# Mutations at the interface of a minibinder and a Bacillus chemotaxis signal transduction protein

The target was a chemotaxis signal transduction protein from Bacillus, possibly a single domain of it.

Target sequence: MATLGHAVTFMMGNQPYAISLEYIKSIEPFDLIETQEPGSSVILGKSIIRDEEVIVLDLQSFLLDHPFQQTEESRLLYVEAENERFAIAVSAGEVINGHDLKLKEMGLAGNQDNQFVTNVVLLNDQIIPVINPQILFGTFHQIVR

Starting binder: SSSSEESSEELSEELLDQLILLFLRLPRKGPYKGKPFQKLQKRLVKLLKIYFDGGDEFNEEEFLEAYREFMEAFEDVLENYEEDFEEEEFEQ

In silico complex, binder last:
């Protein structure tokens, strides 16, 4: 059975989420070169990371139906899966060691609305959904088109 | 009958999937740090611990009792959400 390994945990609203570190290229300061009006789409704007323009996703608006609000704790989570790259606007990203965490795999029938949440772990009595970026990016490609 | 009935572990996994999704879909508006929400989260954590600790000898009775406790806590959350929702509608 695969383990989570190292992962980045981050907050969206009052709920922590995690993405395996294997998908994380970097955690950057929050900085946009273009913005869109909050809540109007899943795209928050664009940023420059490592000399490349990167689309920044407002995953919080998509999941929680209220726009991302920048704070001093805001970061851009630069994520790559199968040669696709996006940044996700998040709050308070931290790296954890998930090697000893038990994974609950989410079944396909029970996960029809949030297919990109593939697993759940417990950490410090918090329930942390694990996001699979490959599936997440597929979801956004259907919406952004 | 075996083709029409699932093992208690398989049924518990499917139920746990649904409870996790239900928890994750709760609105993030209003006072979701209140006592009813905290109680609900603790009950889901308990269900997950029973699931993780069961291994080959899953305790269905303990799981079903925790499930009932979760559903009771969920009703408490819904009662508080309805009160907060009514206040938001008035203000909107």
């Amino acid at each position: 059975m695969a383990t989570l390994g190292h992962a980045v945990t981050f907050m969206m609203g009052n709920q922590p989420y995690a993405i395996s570190l294997e998908y994380i290229k970097s955690i950057e300061p929050f900085d946009l070169i273009e913005t869109q009006e909050p809540g109007s789409s899943v795209i928050l704007g664009k940023s420059i990371i490592r000399d490349e323009e990167v689309i920044v996703l407002d995953l919080q608006s998509f999941l929680l139906d209220h726009p991302f609000q920048q704070t001093e704790e805001s970061r851009l989570l630069y994520v790559e899966a199968e040669n696709e790259r996006f940044a996700i606007a998040v709050s308070a990203g931290e790296v954890i060691n998930g090697h000893d965490l038990k994974l609950k795999e989410m079944g396909l029938a029970g996960n029809q609305d949030n297919q990109f949440v593939t697993n759940v772990v417990l950490l410090n009595d918090q329930i942390i959904p694990v996001i699979n970026p490959q599936i997440l990016f597929g979801t956004f490609h259907q919406i952004v088109r | 009958s075996s083709s029409s009935e699932e093992s208690s572990e398989e049924l518990s996994e499917e139920l746990l999937d649904q409870l996790i999704l239900l928890f994750l879909r709760l609105p993030r508006k209003g006072p979701y740090k209140g006592k009813p929400f905290q109680k609900l989260q603790k009950r889901l954590v308990k269900l997950l611990k029973i699931y993780f600790d069961g291994g080959d000898e899953f305790n269905e009775e303990e799981f079903l009792e925790a499930y009932r406790e979760f559903m009771e806590a969920f009703e408490d959350v819904l009662e508080n959400y309805e009160e907060d929702f009514e206040e938001e509608e008035f203000e909107q």

All structures and binding outcomes here were computed, and none was measured in an assay.

## The two binding helices

The first variant gave the binder methionine in place of Leu21, tyrosine in place of both Arg25 and Val45, and glutamine in place of Phe52. The originals had touched the target's Met106, Asp113, Leu122 and Lys102–Lys104, respectively. The mutations greatly impaired predicted binding. Gln52 only grazed the target, so lost hydrophobic packing may have contributed.

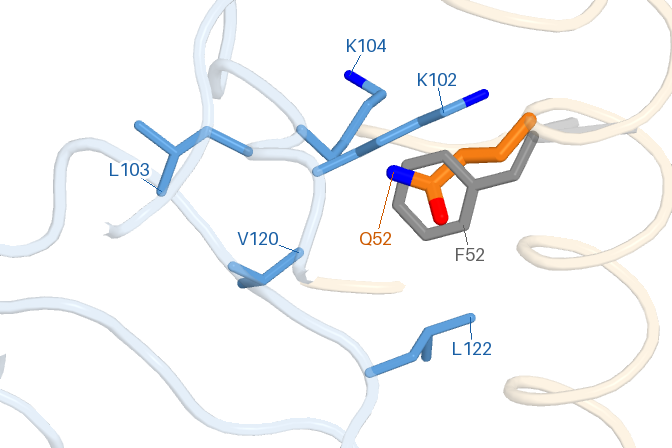
Glutamine in place of Phe52 near target Lys102–Lys104 and Leu122, with the old side chain gray, the new orange and target residues blue. Each close-up shows one of several predicted models, with close polar atoms joined by dashes; the discussion ignores those that don't recur across predictions.

Next came leucine in place of Ile20 and Arg28, glutamate in place of Lys33, and phenylalanine in place of Leu48. These had contacted the target's Met106, Gln15, Asn14 and Leu122, respectively. Predicted engagement faded sharply. Leu20 and Phe48 still packed, but the Gln15 hydrogen bond and Asn14 contact disappeared, possibly loosening that edge.

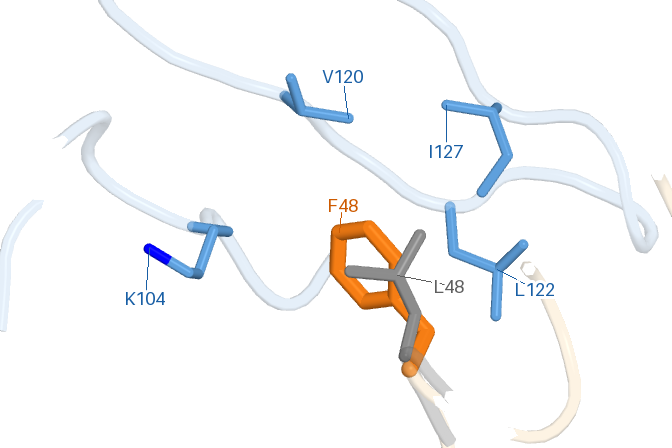
Phenylalanine in place of Leu48, near target Lys104, Val120, Leu122 and Ile127.

Phenylalanine in place of Leu48 returned, with leucine in place of Gln18, valine in place of Ile20 and asparagine in place of Asp53. Gln18 had skimmed the target's Ala109, and Asp53 had paired with its Lys102. In the model, this binder performed like the running best. Val20 and Phe48 preserved hydrophobic packing, and the lost salt bridge appeared dispensable.

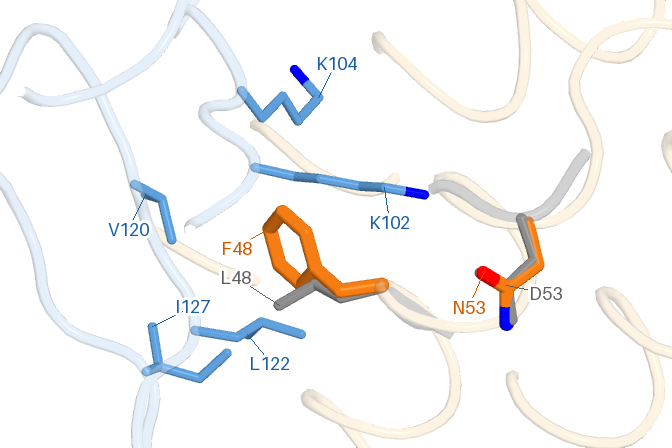
Phenylalanine in place of Leu48 and asparagine in place of Asp53, near target Lys102, Leu122 and Ile127.

## Around the target's Ile127 and Gln15

Leucine in place of Ile20 was paired with lysine in place of Leu44, which had rested on the target's Ile127. Computed binding was severely impaired. The binder shifted, Lys44 made no lasting contact, and Asp17 lost its salt bridge to the target's Lys104.

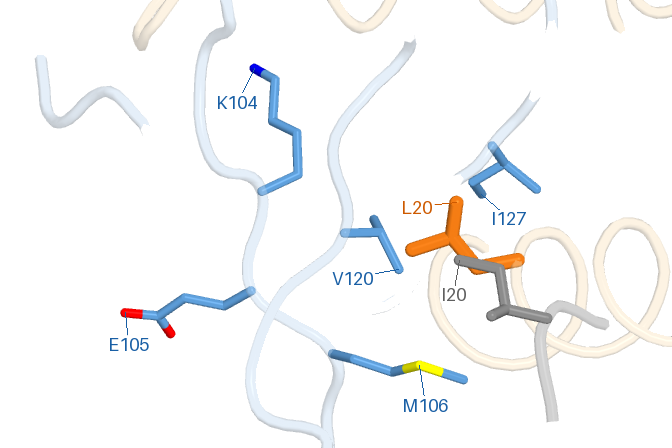
Leucine in place of Ile20, near target Met106, Val120 and Ile127.

Lysine in place of Leu44 was then combined with aspartate in place of Lys33, a neighbor of the target's Asn14. Modelled engagement fell steeply. Neither new residue held the target, and the binder again shifted and lost the same contacts. This suggested that the shared mutation put a charge where hydrophobic packing was needed.

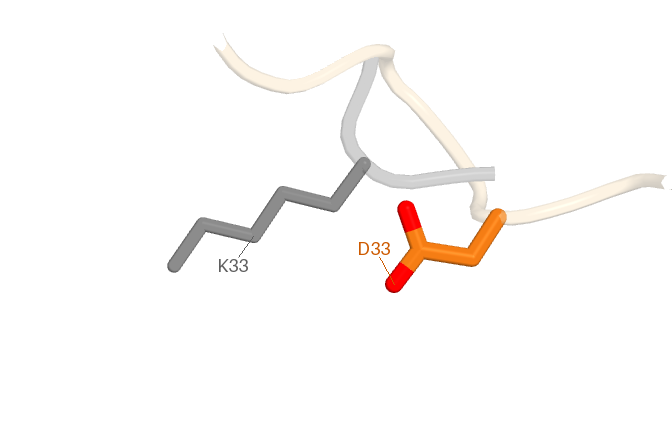
Aspartate in place of Lys33, with the old binder laid onto the new pose and no target residue close enough to draw.

Another variant had methionine in place of Phe23, which had brushed the target's Gln15 and Ile127, and asparagine in place of Leu24, which had lain against its Gln15 and Pro129. It was predicted to underperform the running best by far. No reliable binding arrangement emerged, perhaps because small, polar asparagine could not replace leucine's packing.

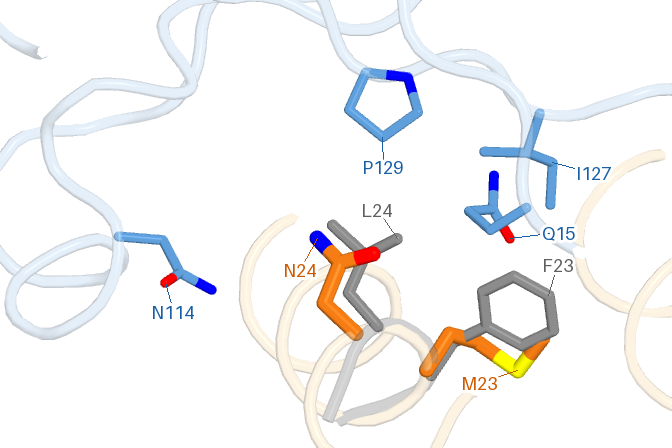
Asparagine in place of Leu24 and methionine in place of Phe23, laid onto the earlier pose near target Gln15, Ile127 and Pro129.

Tryptophan in place of Phe23 came with lysine in place of Arg28, leucine in place of Phe52 and glutamate in place of the binder's Leu64. Of the originals, only Leu64 had lacked steady target contact. Predicted binding did not move appreciably. Trp23 settled against the target's Gln15 and Ile127, and Leu52 against its Lys102 and Lys104, suggesting that position 52 needed no aromatic ring.

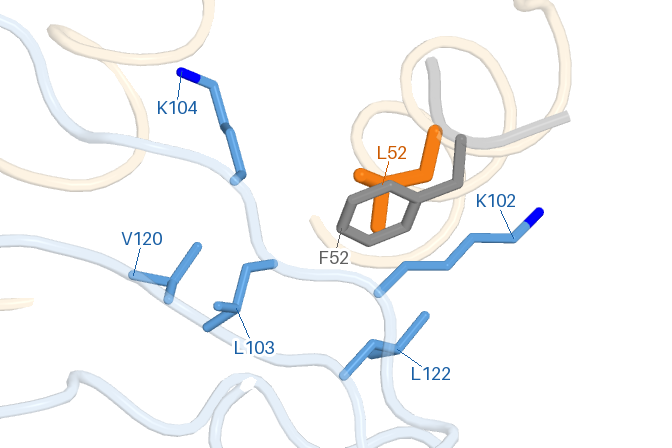
Leucine in place of Phe52, near target Lys102–Lys104 and Leu122.

## Helix 1 and the target's Met106 loop

Glutamine in place of Leu21 and tyrosine in place of Arg28 altered residues that had touched the target's Met106–Asn111 loop and Gln15, respectively. Engagement likely remained steady in the model. Gln21 stayed on Met106 and hydrogen-bonded to the target's Asn114, possibly offsetting Tyr28's scant contact.

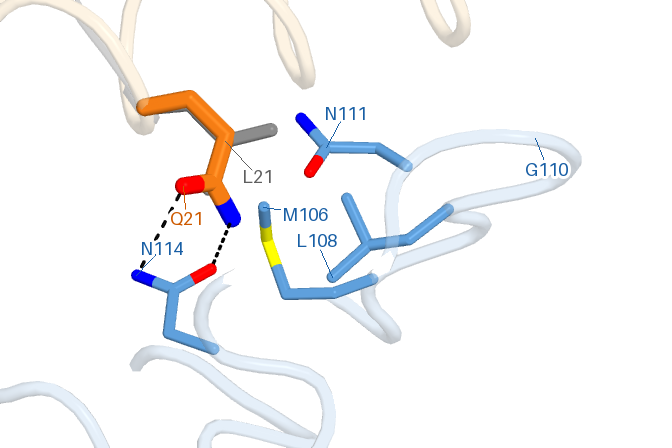
Glutamine in place of Leu21, near target Met106, Asn111 and Asn114.

The next binder carried proline in place of Asp17, valine in place of Leu21, glutamine in place of Phe23 and isoleucine in place of Leu44. Asp17 had bonded to the target's Lys104 and Gly107 backbone. The prediction fell far below the running best, with no dependable placement. Proline removed the charge and may have distorted the helix, although any of the four could have contributed.

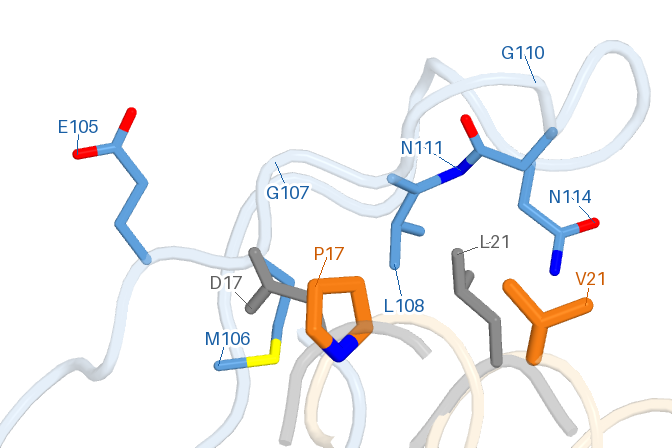
Proline in place of Asp17 and valine in place of Leu21, near target Met106, Gly107 and Asn111.

Tyrosine in place of Leu21, valine in place of Pro27, asparagine in place of Tyr32 and leucine in place of Phe52 followed. Neither Pro27 nor Tyr32 had held the target. The combination improved predicted binding, and all four were carried forward in a new running best. Tyr21 hydrogen-bonded to the target's Gly107 backbone, Val27 reached its Gln15, and Arg28 bonded to its Phe62 and Leu63 backbone. Removing proline may have regularized the helix, but that mutation was not isolated.

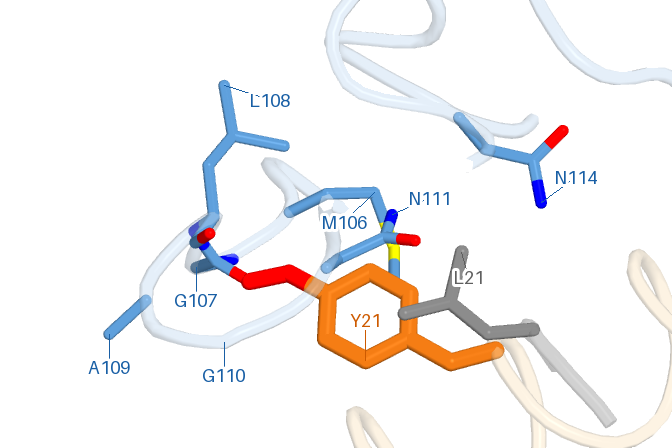
Tyrosine in place of Leu21, near target Met106, Gly107 and Asn111.

That design received methionine in place of Tyr21 and leucine in place of Val45, which had touched the target's Leu122, Asp125 and Ile127. Predicted engagement held steady. Leu45 kept those partners and Met21 lay on the target's Met106, so tyrosine's hydrogen bond seemed optional.

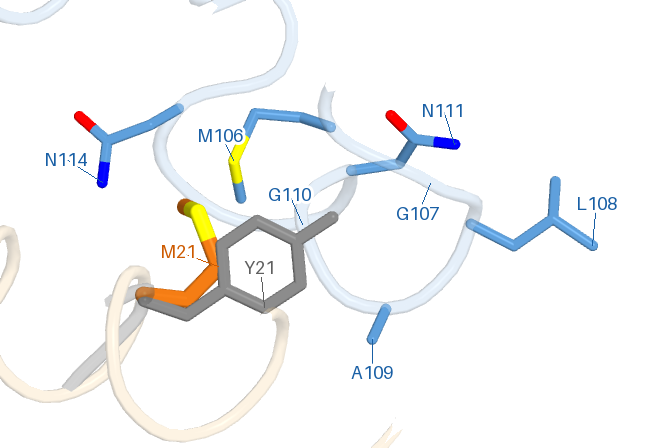
Methionine in place of Tyr21, near target Met106, Gly110 and Asn114.

## The target's strands and neighboring loops

Arginine in place of Lys33, now without steady contact, accompanied isoleucine in place of Val45. The computed result matched the running best. Arg33 grazed the target's Asn14 and Ile45 retained valine's contacts, consistent with room for a slightly larger aliphatic group.

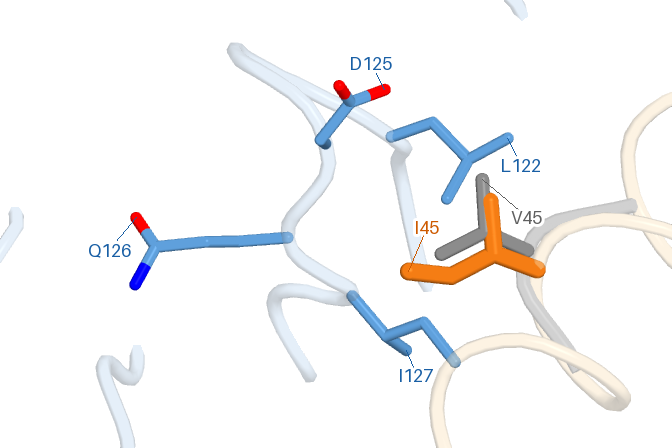
Isoleucine in place of Val45, near target Leu122, Asp125 and Ile127.

Tyrosine was introduced in place of both Asp17 and Leu48, each of which had contacted the target's Lys104. Predicted binding suffered greatly. The binder moved, with its tyrosines bonding to the target's His99–Lys102 backbone, and Ile20 left the target's Met106. The missing salt bridge or the added bulk could have been responsible.

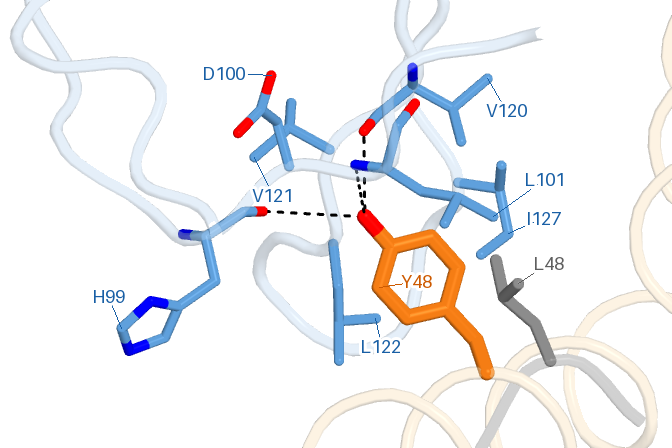
Tyrosine in place of Leu48, near target His99, Leu101, Leu122 and Ile127.

Leucine in place of Tyr21 and glutamate in place of Asp53 changed partners of the target's Gly107 and Lys102. Modelled engagement stayed level. Leu21 packed against the target's Met106 and Asn111, while Glu53 hardly reached Lys102, again suggesting that this salt bridge mattered little.

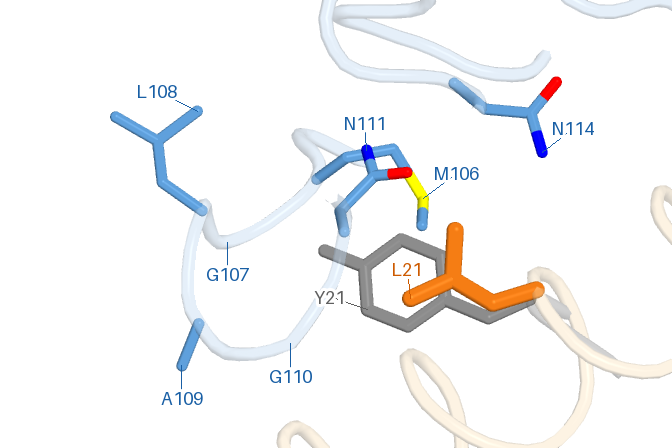
Leucine in place of Tyr21, near target Met106, Gly107 and Asn111.

Asparagine in place of Tyr21 was tested with lysine in place of Arg28, which had hydrogen-bonded to the target's Phe62, Leu63, Asp113 and Asn114. The binder was predicted to perform like the running best. Lys28 kept the Phe62 backbone bond and lay along the target's Leu63–Asp65, perhaps compensating for Asn21's minimal contact.

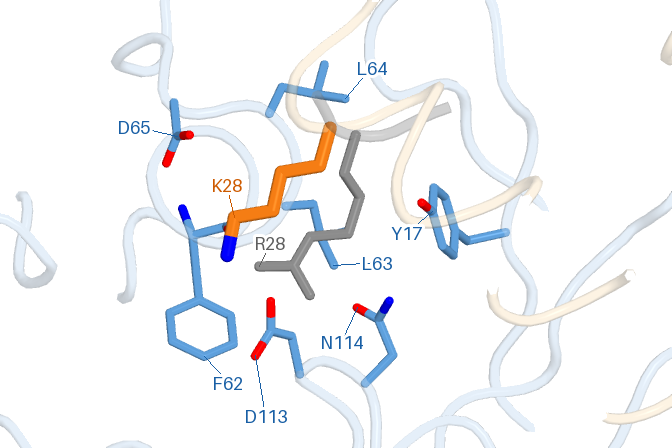
Lysine in place of Arg28, near target Phe62–Asp65, Asp113 and Asn114.

Isoleucine in place of Leu48 came with glutamate in place of Lys49. Both originals had packed against the target's Leu122, and Lys49 had also paired with its Asp125. The pair improved computed binding and was carried forward as the running best. Ile48 contacted the target's Leu122 and Ile127, and Gln41 gained a hydrogen bond to the Ile127 backbone. Glu49 made little contact, so better seating of helix 2 may have outweighed the lost salt bridge.

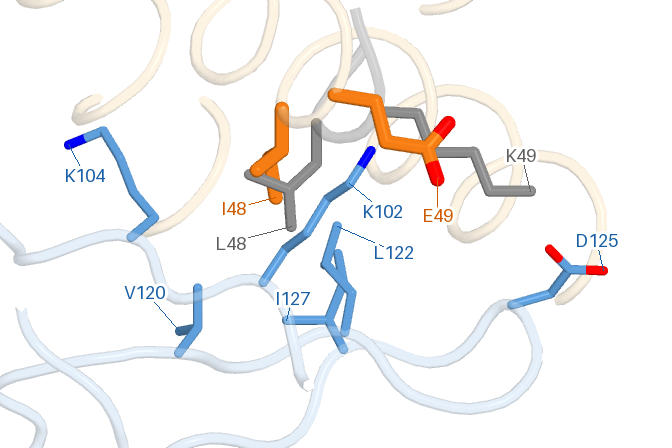
Isoleucine in place of Leu48 and glutamate in place of Lys49, near target Lys102, Leu122, Asp125 and Ile127.

Valine in place of Asp17 and glutamate in place of Phe23 altered residues that had held the target's Lys104 and its Gln15 and Ile127, respectively. Predicted engagement dropped sharply. The binder shifted, Val17 met the target's Leu108, and Glu23 found no stable partner. Losing the salt bridge, the aromatic packing or both probably displaced helix 1.

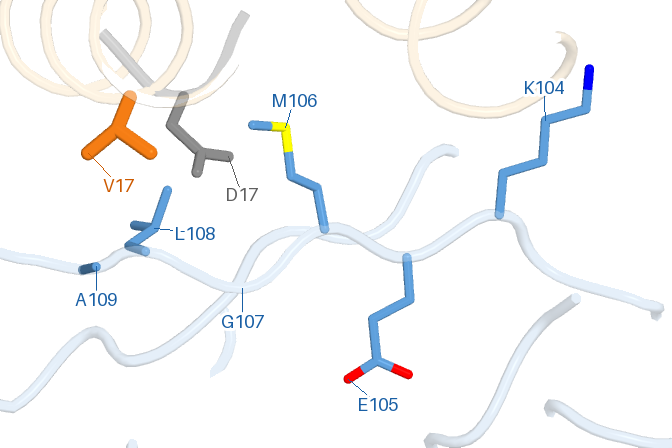
Valine in place of Asp17, near target Lys104, Met106, Gly107 and Leu108.

## The interface as a whole

The best design overall carried Tyr21, Val27, Asn32, Ile48, Glu49 and Leu52. It was predicted to bind far better than the starting binder, with a confidently modelled interface.

Final binder: SSSSEESSEELSEELLDQLIYLFLRLVRKGPNKGKPFQKLQKRLVKLIEIYLDGGDEFNEEEFLEAYREFMEAFEDVLENYEEDFEEEEFEQ

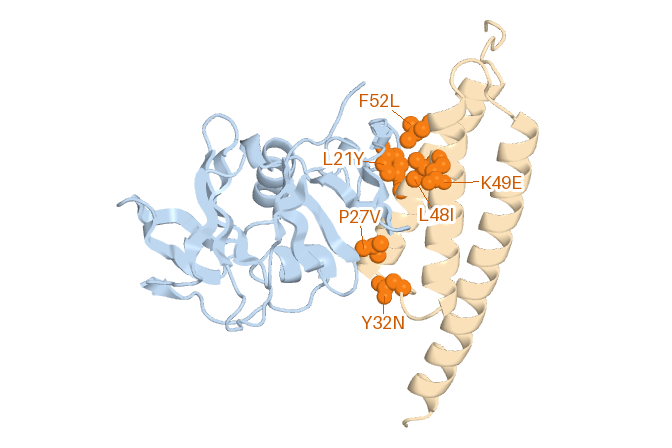
The final complex, with the target pale blue, the binder pale orange and side chains that differ from the start as orange spheres.

The predictions favored a hydrophobic core: binder Ile20 on target Met106 and Val120, binder Leu24 on target Val117 and Pro129, and aliphatic residues at binder positions 44, 45 and 48 over the target's Leu122–Ile127 patch. They also favored aspartate at binder position 17 facing target Lys104, an aromatic at 23 and valine at 27 beside target Gln15, and leucine or phenylalanine at 52. Binder positions 21, 28 and 53 accepted varied side chains.

The predictions argued against replacing the binder's Asp17 or placing lysine at 44, leucine at 20, a nonaromatic residue at 23, an acid at 33, tyrosine at 48, or a polar residue at 24 or 52. Each of these was tested only alongside other mutations, so its individual cost remained uncertain.